Engineer: The target is an anti-sigma factor antagonist from an Anaerolineales bacterium.

Target sequence: MDIQIKQIDNIIIAHISGELNQKTSPALQERLIPLIQPDCKILLEMSNLSSLSSAGLRILLLLYRQINAGQGQVVLAGLTEMVEDTMSITGFLTFFTAYKTLDEGIAALRHNLIT

Starting binder sequence: PSLYMSDEEFLRLLLEMLRKKYGEEVSEVEEEVVEFFKKKSPEEFEKLIDNHELVDIVFKLIKEKRKN

Structure prediction before any mutation:
Amino acid sequence: MDIQIKQIDNIIIAHISGELNQKTSPALQERLIPLIQPDCKILLEMSNLSSLSSAGLRILLLLYRQINAGQGQVVLAGLTEMVEDTMSITGFLTFFTAYKTLDEGIAALRHNLIT
Amino acid sequence: PSLYMSDEEFLRLLLEMLRKKYGEEVSEVEEEVVEFFKKKSPEEFEKLIDNHELVDIVFKLIKEKRKN
């Protein structure tokens, strides 16, 4: 798993590639937790994420909870078909807003269109 | 907020997501689902979630509860 962090204005963009599972989730948590600040805006770009296990779902929920505790926002972008199917079946997309493209996610965060 | 999420805490959040997706009857069996998974090893728990069996277990328990 690879994680590249970029920033555009006040939006943190995490490009996540490979697999998100029990083995790789600690690295994602270690990289993202320090970036969580009050009112933060985080976009998880996942177009190169090929698989997502229950351990991966758990880490995403933990991040969601931490971000929301500080009144921040987190959105997803570029879900692959396999990952989107997993999130849809589990009801995960009732908590996370997912955008087709990175640019749509950025626009939503700039305009505070997510709750 | 905790930096860790227990199996039960994770399961209850999954059930909340399923309630939002499939309806309020999911909440009627929350404790039954929790008790079902408490009898599973951590490996069995992860396998059942990874195989997307949670939804089937929830609706099986709703059916059983309404039968009785």
């Amino acid at each position: 798993m690879d994680i590249q962090i970029k920033q555009i204005d006040n939006i943190i963009i995490a490009h996540i590639s490979g697999e998100l599972n029990q083995k790789t989730s600690p690295a994602l948590q270690e990289r993202l937790i320090p970036l969580i600040q009050p009112d933060c805006k985080i976009l998880l770009e996942m177009s190169n994420l090929s698989s997502l296990s229950s351990a991966g779902l758990r880490i995403l929920l933990l991040l969601y909870r931490q971000i929301n505790a500080g009144q921040g926002q987190v959105v997803l972008a570029g879900l692959t078909e396999m990952v989107e199917d997993t999130m849809s079946i589990t009801g995960f997309l009732t908590f996370f807003t997912a955008y087709k493209t990175l640019d749509e996610g950025i626009a939503a965060l700039r305009h505070n269109l997510i709750t | 907020p905790s930096l860790y999420m227990s199996d039960e805490e994770f399961l209850r959040l999954l059930l909340e997501m399923l309630r939002k997706k499939y309806g309020e009857e999911v909440s009627e069996v929350e404790e039954e689902v929790v008790e079902f998974f408490k009898k599973k090893s951590p490996e069995e728990f992860e396998k059942l979630i990874d195989n997307h069996e949670l939804v089937d277990i929830v609706f099986k328990l709703i059916k059983e509860k309404r039968k009785n």

None of the binders discussed here has been made or tested; the structures and the binding effects alike are computed. Trial 1 makes two substitutions in the starting design, which is the first baseline: E to D at position 16 and D to S at position 50. What would you expect against the target?

Analyst: Weaker binding, by prediction. Position 16 is on the binder's helix 1, where E16 rests against the target's F95; the shorter D16 has no steady contact. On helix 3, the side chain of D50 hydrogen-bonds to both the backbone and the side chain of the target's S54, and S50 keeps only the backbone bond. A new hydrogen bond from the binder's E46 to S53 doesn't make up the difference. The likely reason is lost reach at both positions, though the trial can't divide the blame. The baseline stays as it was.

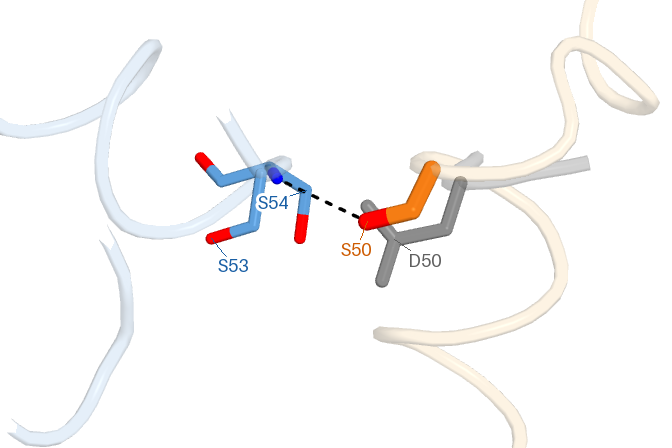
Close-up of D to S at position 50, with the old side chain in gray, the new one in orange and the target's S53 and S54 in blue. Each close-up shows one of several predicted models, with close polar atoms joined by dashes; the text counts only contacts that most of the models share.

Engineer: Trial 2 is a single substitution, M to I at position 17. Does it hurt the binder's binding?

Analyst: Yes, the prediction is weaker binding. M17 sits mid-helix 1 and touches the target's L61, G91, F92 and F95. I17 keeps all of those but L61. Its neighbors suffer too: E16 loses F95, L18 loses T90 and K20 loses T94. Isoleucine is just as greasy but shorter, so reach probably matters here more than oiliness. The substitution is dropped.

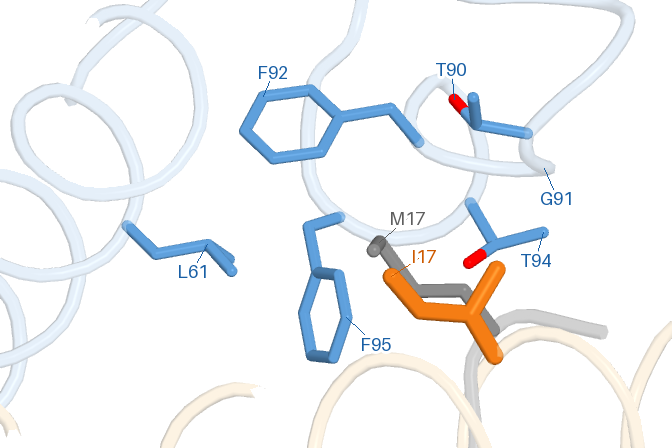
Close-up of M to I at position 17, with the target's L61, T90, G91, F92, T94 and F95.

Engineer: Trial 3 goes to position 14, also on helix 1, and changes L to M. Does that leave binding intact?

Analyst: Yes, and it is predicted to improve it. L14 only grazes the target's T90, while M14 makes a proper contact with it. Methionine's longer, flexible side chain probably accounts for the gain, and no other contact is reported to change. M14 is carried forward into the new baseline.

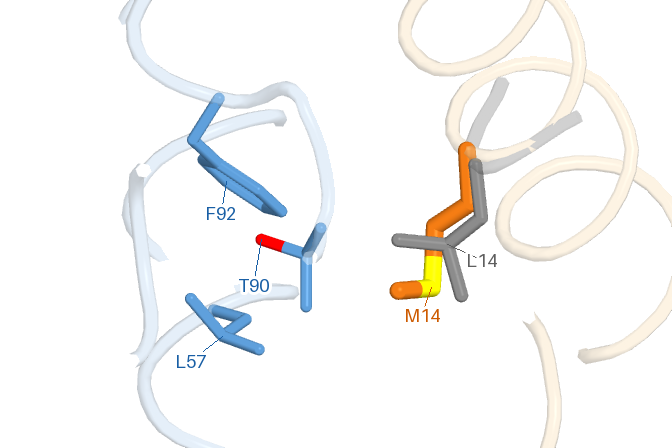
Close-up of L to M at position 14, with the target's L57, T90 and F92.

Engineer: Trial 4 makes four substitutions on that baseline: P to L at position 1, L to F at 3, F to I at 10 and M to L at 17. What would you expect?

Analyst: Much weaker binding, by prediction. In the baseline, L3 in the N-terminal loop hydrogen-bonds through its backbone to the target's Q29 and touches I33. F10 on helix 1 fills a patch made by S54, L57, R58 and L61, and M17 covers L61, G91, F92 and F95. P1 has no steady contact. The model can't settle on a placement for the variant, so there are no new contacts to compare. Swapping F10's broad aromatic ring for a smaller side chain may contribute, but the four changes can't be separated. The baseline stands.

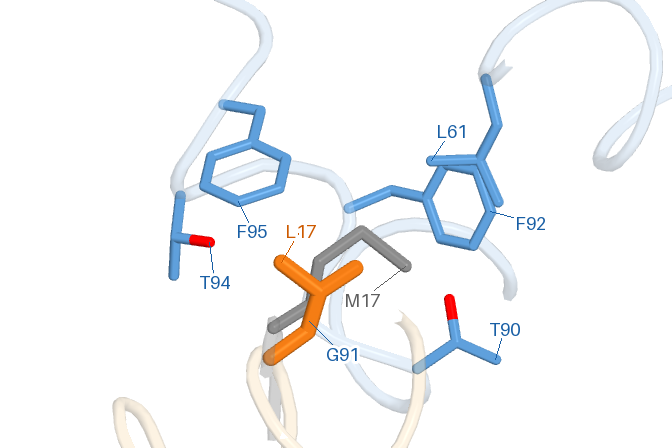
Close-up of M to L at position 17, with the target's L61, T90, G91, F92, T94 and F95.

Engineer: Trial 5 pairs L to M at position 48 with I to L at position 49, both on helix 3. Does the pair hurt binding?

Analyst: No, it is predicted to help. The contacts don't say why. Position 48 has no steady contact with the target before or after, and position 49 rests on the target's S54 either way. Elsewhere the model even loses the backbone hydrogen bond from S6 to R58 and M14's contact with T90. Both substitutions are carried forward, with the credit undivided.

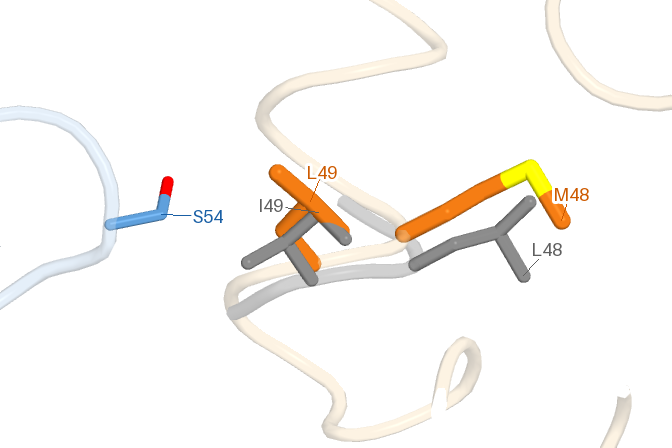
Close-up of I to L at position 49 and L to M at position 48, with the target's S54.

Engineer: Trial 6 combines F to E at position 10 with K to L at position 21. Does it leave binding intact?

Analyst: No, it is predicted to impair binding severely. F10 lies against the target's L57, R58 and L61. K21, further along helix 1, touches S88 and G91 and hydrogen-bonds to the backbone of S88. The variant has no dependable predicted placement. A charged glutamate is a poor substitute for an aromatic ring beside leucines, which probably weighs heavily, but the loss of K21 is mixed in. Neither substitution is kept.

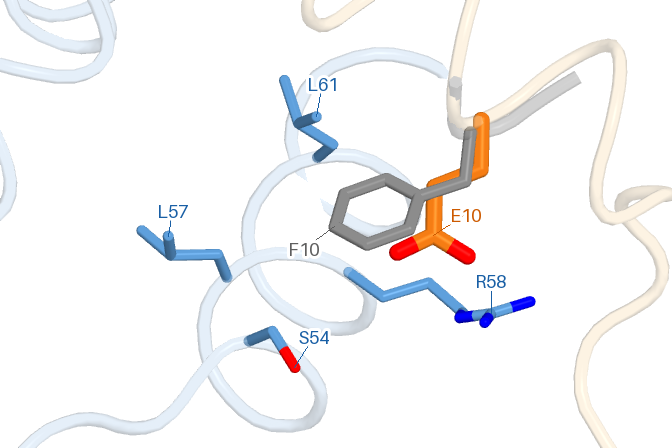
Close-up of F to E at position 10, with the variant laid onto the earlier design's pose and the target's S54, L57, R58 and L61 shown.

Engineer: Trial 7 changes only position 5, in the N-terminal loop, from M to N. What would you expect?

Analyst: Much weaker binding, by prediction. M5 reaches over the target's R58, L61 and L62, and its backbone hydrogen-bonds to R58. N5 keeps no steady contact at all. L3 also loses its backbone bond to Q29, and F10 loses L57; L13 gains R65, which is little compensation. The pocket around L61 and L62 is greasy, so a short polar side chain probably gives up most of what methionine offers. The baseline keeps M5.

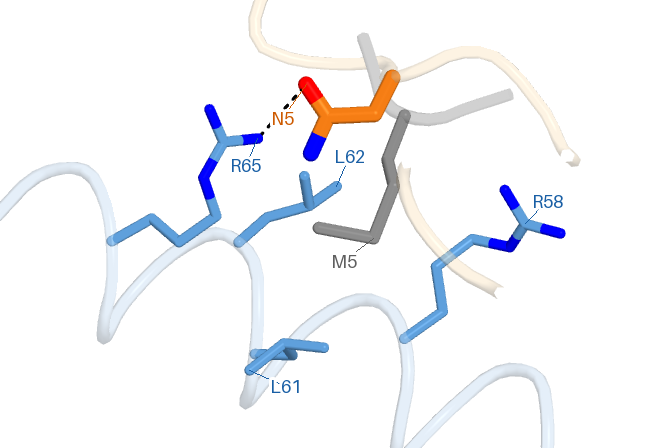
Close-up of M to N at position 5, with the target's R58, L61, L62 and R65.

Engineer: Trial 8 has P to Q at position 1 and L to N at position 49. Does it hurt binding?

Analyst: Yes, the predicted binding is weaker, even though N49 looks busy. It gains hydrogen bonds to the target's S54 through both backbone and side chain, and touches L57 as well as S54. But D50 next door loses its own hydrogen bonds to S54, and position 1 trades a contact with Q66 for a faint brush with I33. M14 regains T90 and H52 gains I89. One reading is that polar N49 merely takes over a partner D50 already served. The baseline is unchanged.

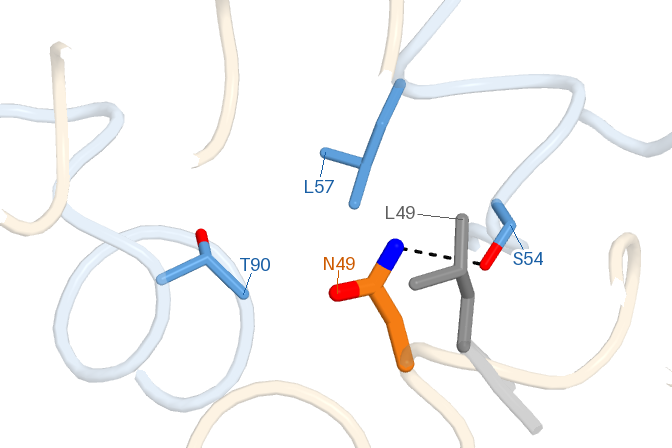
Close-up of L to N at position 49, with the target's S54, L57 and T90.

Engineer: Trial 9 makes four substitutions: L to E at position 13, E to L at 16, E to S at 46 and K to E at 60. Does binding stay intact?

Analyst: Yes, and it is predicted to get better. On helix 1, E13 still touches the target's L61 and L16 still touches F95. On helix 3, E46 only skims S54, A55 and R58, whereas S46 forms a backbone hydrogen bond to S54. Position 60, on helix 4, is clear of the target in both designs. M5 also gains R65, and M14 regains T90. A greasy leucine against aromatic F95 plausibly suits it better than a charged glutamate, but no single change can claim the gain. All four are carried forward.

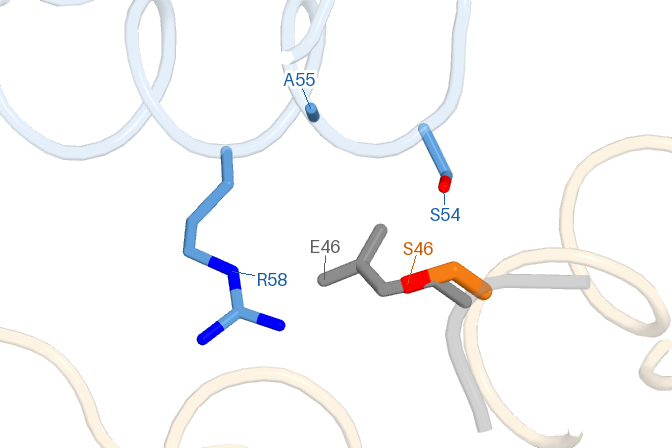
Close-up of E to S at position 46, with the target's S54, A55 and R58.

Engineer: Trial 10 takes that new baseline and changes H to L at position 52, in the loop after helix 3. What would you expect?

Analyst: Much weaker binding, by prediction. H52 touches the target's T86, and L52 turns to I89 instead. Losing a polar, aromatic side chain beside threonine may matter, but one exchanged contact doesn't really explain so large a drop. H52 stays.

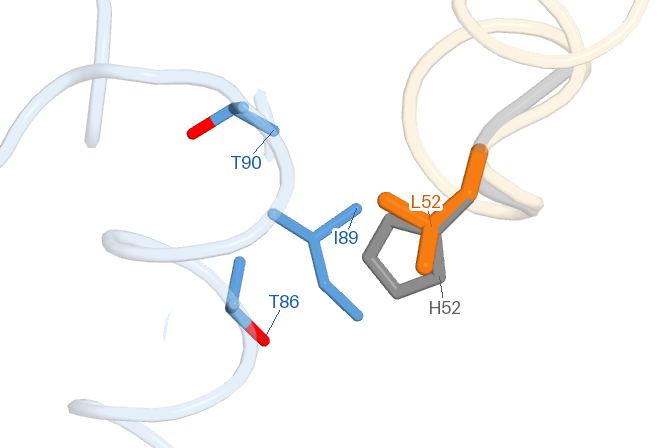
Close-up of H to L at position 52, with the target's T86, I89 and T90.

Engineer: Trial 11 is K to Q at position 20, on helix 1. Does it hurt binding?

Analyst: No, predicted binding is essentially unchanged. K20 lies along the target's T94 and F95; Q20 keeps both and adds a hydrogen bond to T94. The positive charge has no charged partner here, so its loss probably costs little. With no clear gain, the baseline keeps K20.

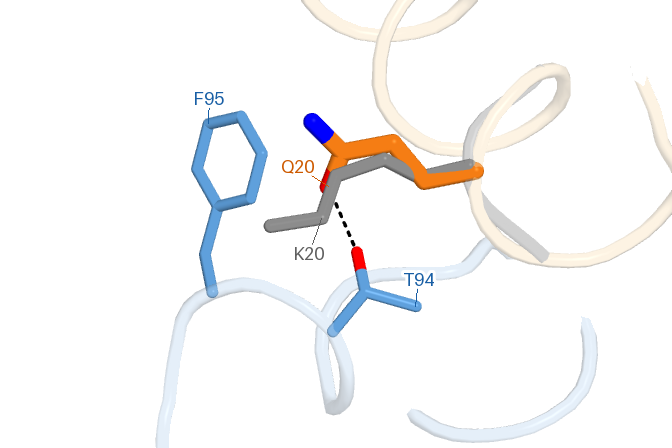
Close-up of K to Q at position 20, with the target's T94 and F95.

Engineer: Trial 12 changes Y to F at position 4, in the N-terminal loop. Does that leave binding intact?

Analyst: Yes, it is predicted to be practically untouched. Either ring only grazes the target's L62, so the hydroxyl that phenylalanine lacks is probably doing little at the interface. The binder's E9 picks up a salt bridge with the target's R65, yet the prediction doesn't improve. Y4 remains in the baseline.

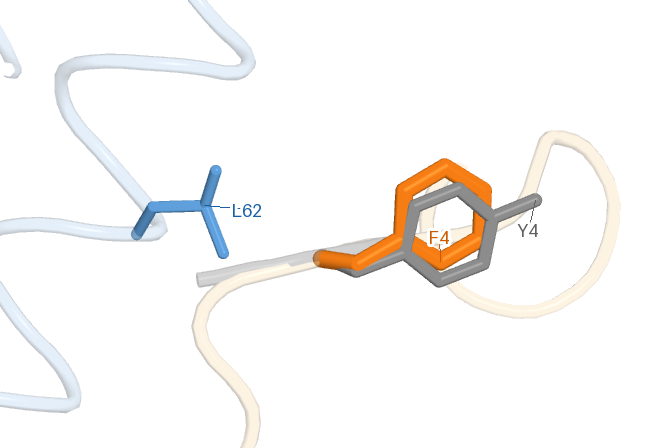
Close-up of Y to F at position 4, with the target's L62.

Engineer: Trial 13 puts L back at position 13 in place of E, and changes M to F at position 17. What would you expect?

Analyst: Weaker binding, by prediction. Both new side chains keep their predecessors' contacts: L13 on the target's L61, and F17 on L61, G91, F92 and F95. The losses are around them. L3 drops its backbone bond to Q29, and L16 and K20 both come away from F95. E9 gains a salt bridge with R65 and F10 gains S54, without rescuing the result. The bulkier, stiffer phenylalanine may crowd its neighbors, though the change at 13 could share the blame. Neither is kept.

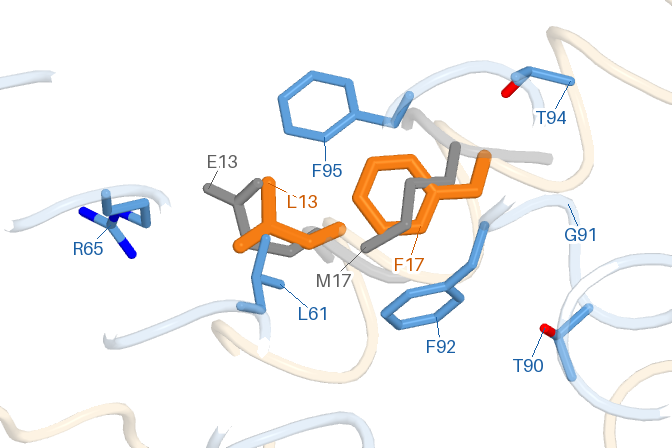
Close-up of M to F at position 17 and E to L at position 13, with the target's L61, R65, T90, G91, F92, T94 and F95.

Engineer: Trial 14 reverses two earlier changes, M to L at position 14 and L to I at position 49. Does it hurt binding?

Analyst: Yes, and the predicted loss is large. M14 touches the target's T90 and F92; L14 keeps only F92, in line with leucine's shorter reach. I49 still rests on S54. Further off, L3 loses Q66 and Y22 loses its side-chain hydrogen bond to the backbone of I89, while F10 gains S54. The result agrees with the earlier gains at both positions without separating them. M14 and L49 stay.

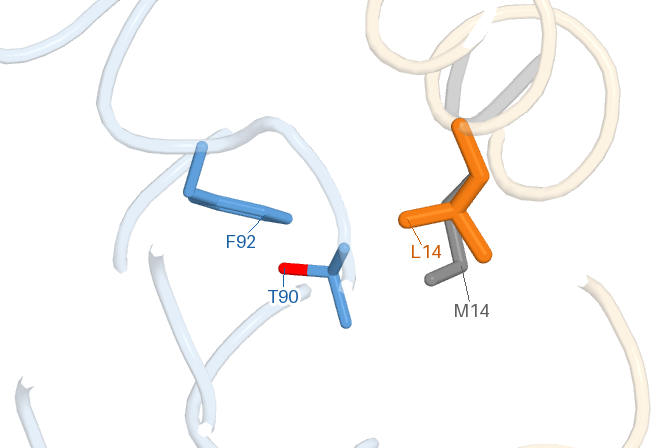
Close-up of M to L at position 14, with the target's T90 and F92.

Engineer: Trial 15 makes four substitutions: S to T at position 6, K to N at 21, Y to N at 22 and F to A at 45. Does it leave binding intact?

Analyst: No, binding is predicted to be far weaker, with no trustworthy placement for the variant. In the baseline, K21 lies on the target's S88 and G91, and Y22 hydrogen-bonds to the backbone of I89. S6 and F45 only skim R58. Shorter asparagines at 21 and 22 probably can't cover the same ground, but the trial doesn't isolate them. The baseline holds.

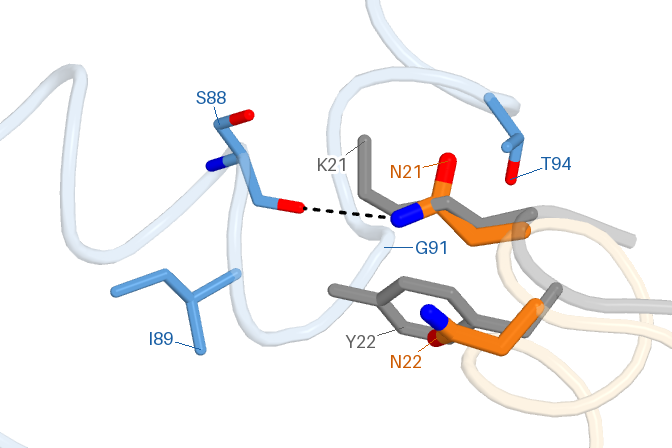
Close-up of K to N at position 21 and Y to N at position 22, with the target's S88, I89, G91 and T94.

Engineer: Trial 16 tries Y to N at position 4 together with E to L at position 13. What would you expect?

Analyst: Weaker binding, by prediction. N4 still only grazes the target, at L62 and R65, and L13 holds L61 just as E13 does. E9 gains its salt bridge with R65, but M14 loses F92. Giving up an aromatic ring at 4 may hurt, since phenylalanine there is harmless, but L13 is also present. These contacts leave the cause open, and the baseline is unchanged.

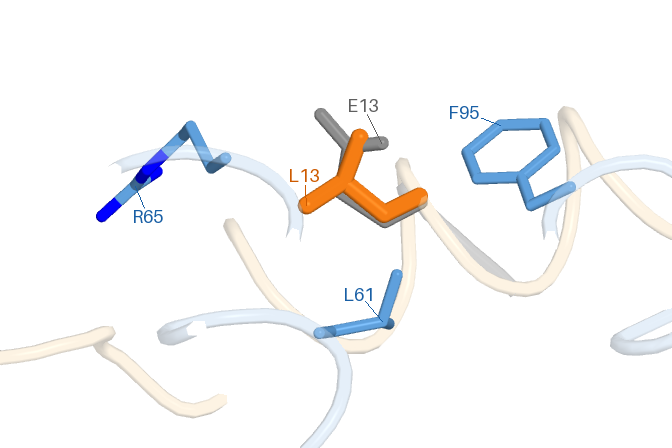
Close-up of E to L at position 13, with the target's L61, R65 and F95.

Engineer: Trial 17 combines D to N at position 7, F to L at 10, M to K at 17 and S to T at 46. Does it hurt binding?

Analyst: Yes, severely, according to the prediction, and the model finds no reliable placement. The baseline has D7 in a salt bridge with the target's R58, F10 against L57, R58, L61 and F92, M17 over L61, G91, F92 and F95, and S46 in a backbone bond to S54. Neutral N7 can't form that salt bridge, and charged K17 suits a greasy surface poorly. Either could be to blame, or the other changes. None is carried forward.

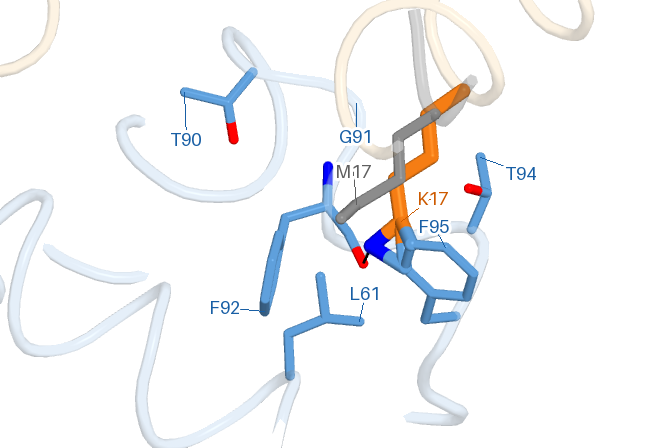
Close-up of M to K at position 17, with the target's L61, T90, G91, F92, T94 and F95.

Engineer: Trial 18 pairs F to E at position 10 with K to H at position 20. Does it leave binding intact?

Analyst: No, it is predicted to weaken binding greatly, again without a settled placement. F10 covers L57, R58, L61 and F92 on the target, and K20 covers T94 and F95. Putting a charge where the aromatic ring sits is the likelier problem, given that position 20 tolerates glutamine, but histidine there is not tested alone. The baseline stays.

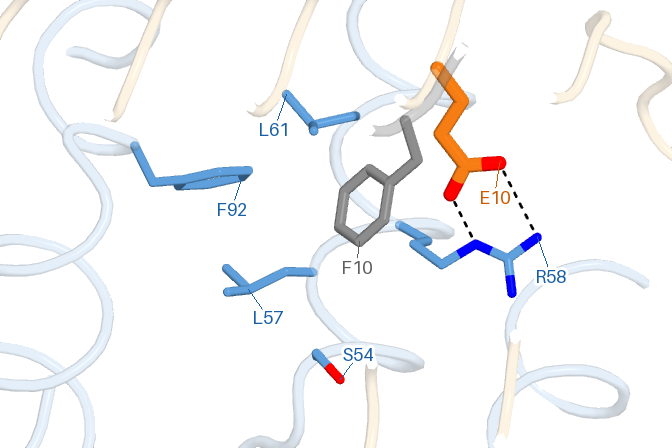
Close-up of F to E at position 10, with the target's S54, L57, R58, L61 and F92.

Engineer: Trial 19 makes four substitutions: S to R at position 2, D to E at 7, E to P at 13 and L to F at 18. What would you expect?

Analyst: Much weaker binding, by prediction. E7 only brushes the target's R58, so the salt bridge made by D7 is gone, even though the charge is the same; the extra length probably doesn't fit. R2 faintly touches Q29. P13 still meets L61 and F18 still meets T90, while M14 loses F92. New contacts from D50 to S53 and H52 to I89 don't offset this. The four effects can't be separated, and the baseline is final.

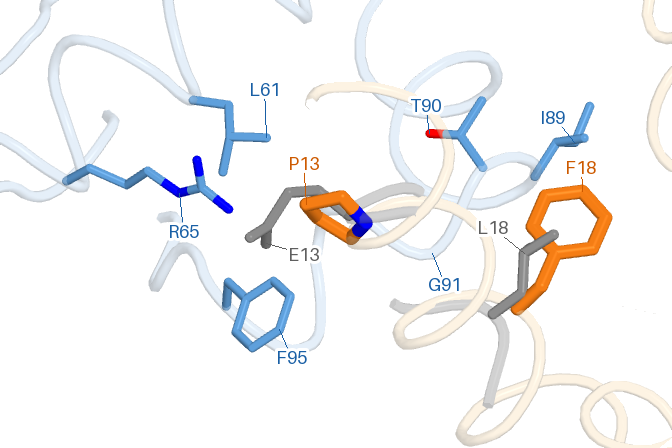
Close-up of L to F at position 18 and E to P at position 13, with the target's L61, R65, I89, T90, G91 and F95.

Engineer: Which design comes out best overall?

Analyst: The one set in trial 9, predicted to bind far better than the starting design. It carries E13, M14, L16, S46, M48, L49 and E60.

Final binder sequence: PSLYMSDEEFLREMLLMLRKKYGEEVSEVEEEVVEFFKKKSPEEFSKMLDNHELVDIVFELIKEKRKN

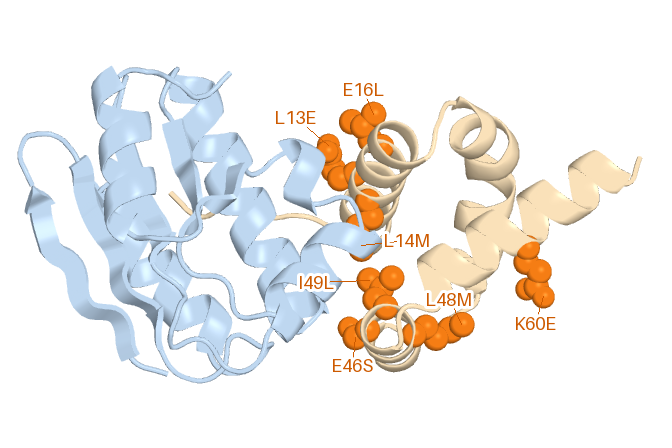
The whole final complex, with the target in pale blue, the binder in pale orange and the side chains that differ from the start as orange spheres.

Engineer: So what does this target want from a binder?

Analyst: The predictions favor a long, greasy face on helix 1, set against the target's L57, L61, F92 and F95. Position 17 wants methionine: isoleucine alone weakens the prediction, and leucine, phenylalanine and lysine all appear in losing combinations. Position 14 also favors methionine, which reaches T90. Position 10 appears to want phenylalanine, since every trial that replaces it fails badly, though always alongside other changes. In the loop before the helix, M5 is needed to cover R58, L61 and L62, and asparagine alone is very costly there.

Polar groups matter at particular spots. D7 pairs with the target's R58, and D50 hydrogen-bonds to S54; replacing either goes with a loss, but never in isolation. H52 should stay, for reasons the contacts don't fully show. Leucine at 49 and 16 and glutamate at 13 belong to winning combinations, so they are sensible choices with shared credit. Positions 4 and 20 have some freedom: phenylalanine and glutamine, respectively, change little.

What to avoid is a charge or a short polar side chain on the greasy face, and counting contacts as if they settled the matter. Several variants gain a hydrogen bond or a salt bridge, and are still predicted to bind no better, or worse.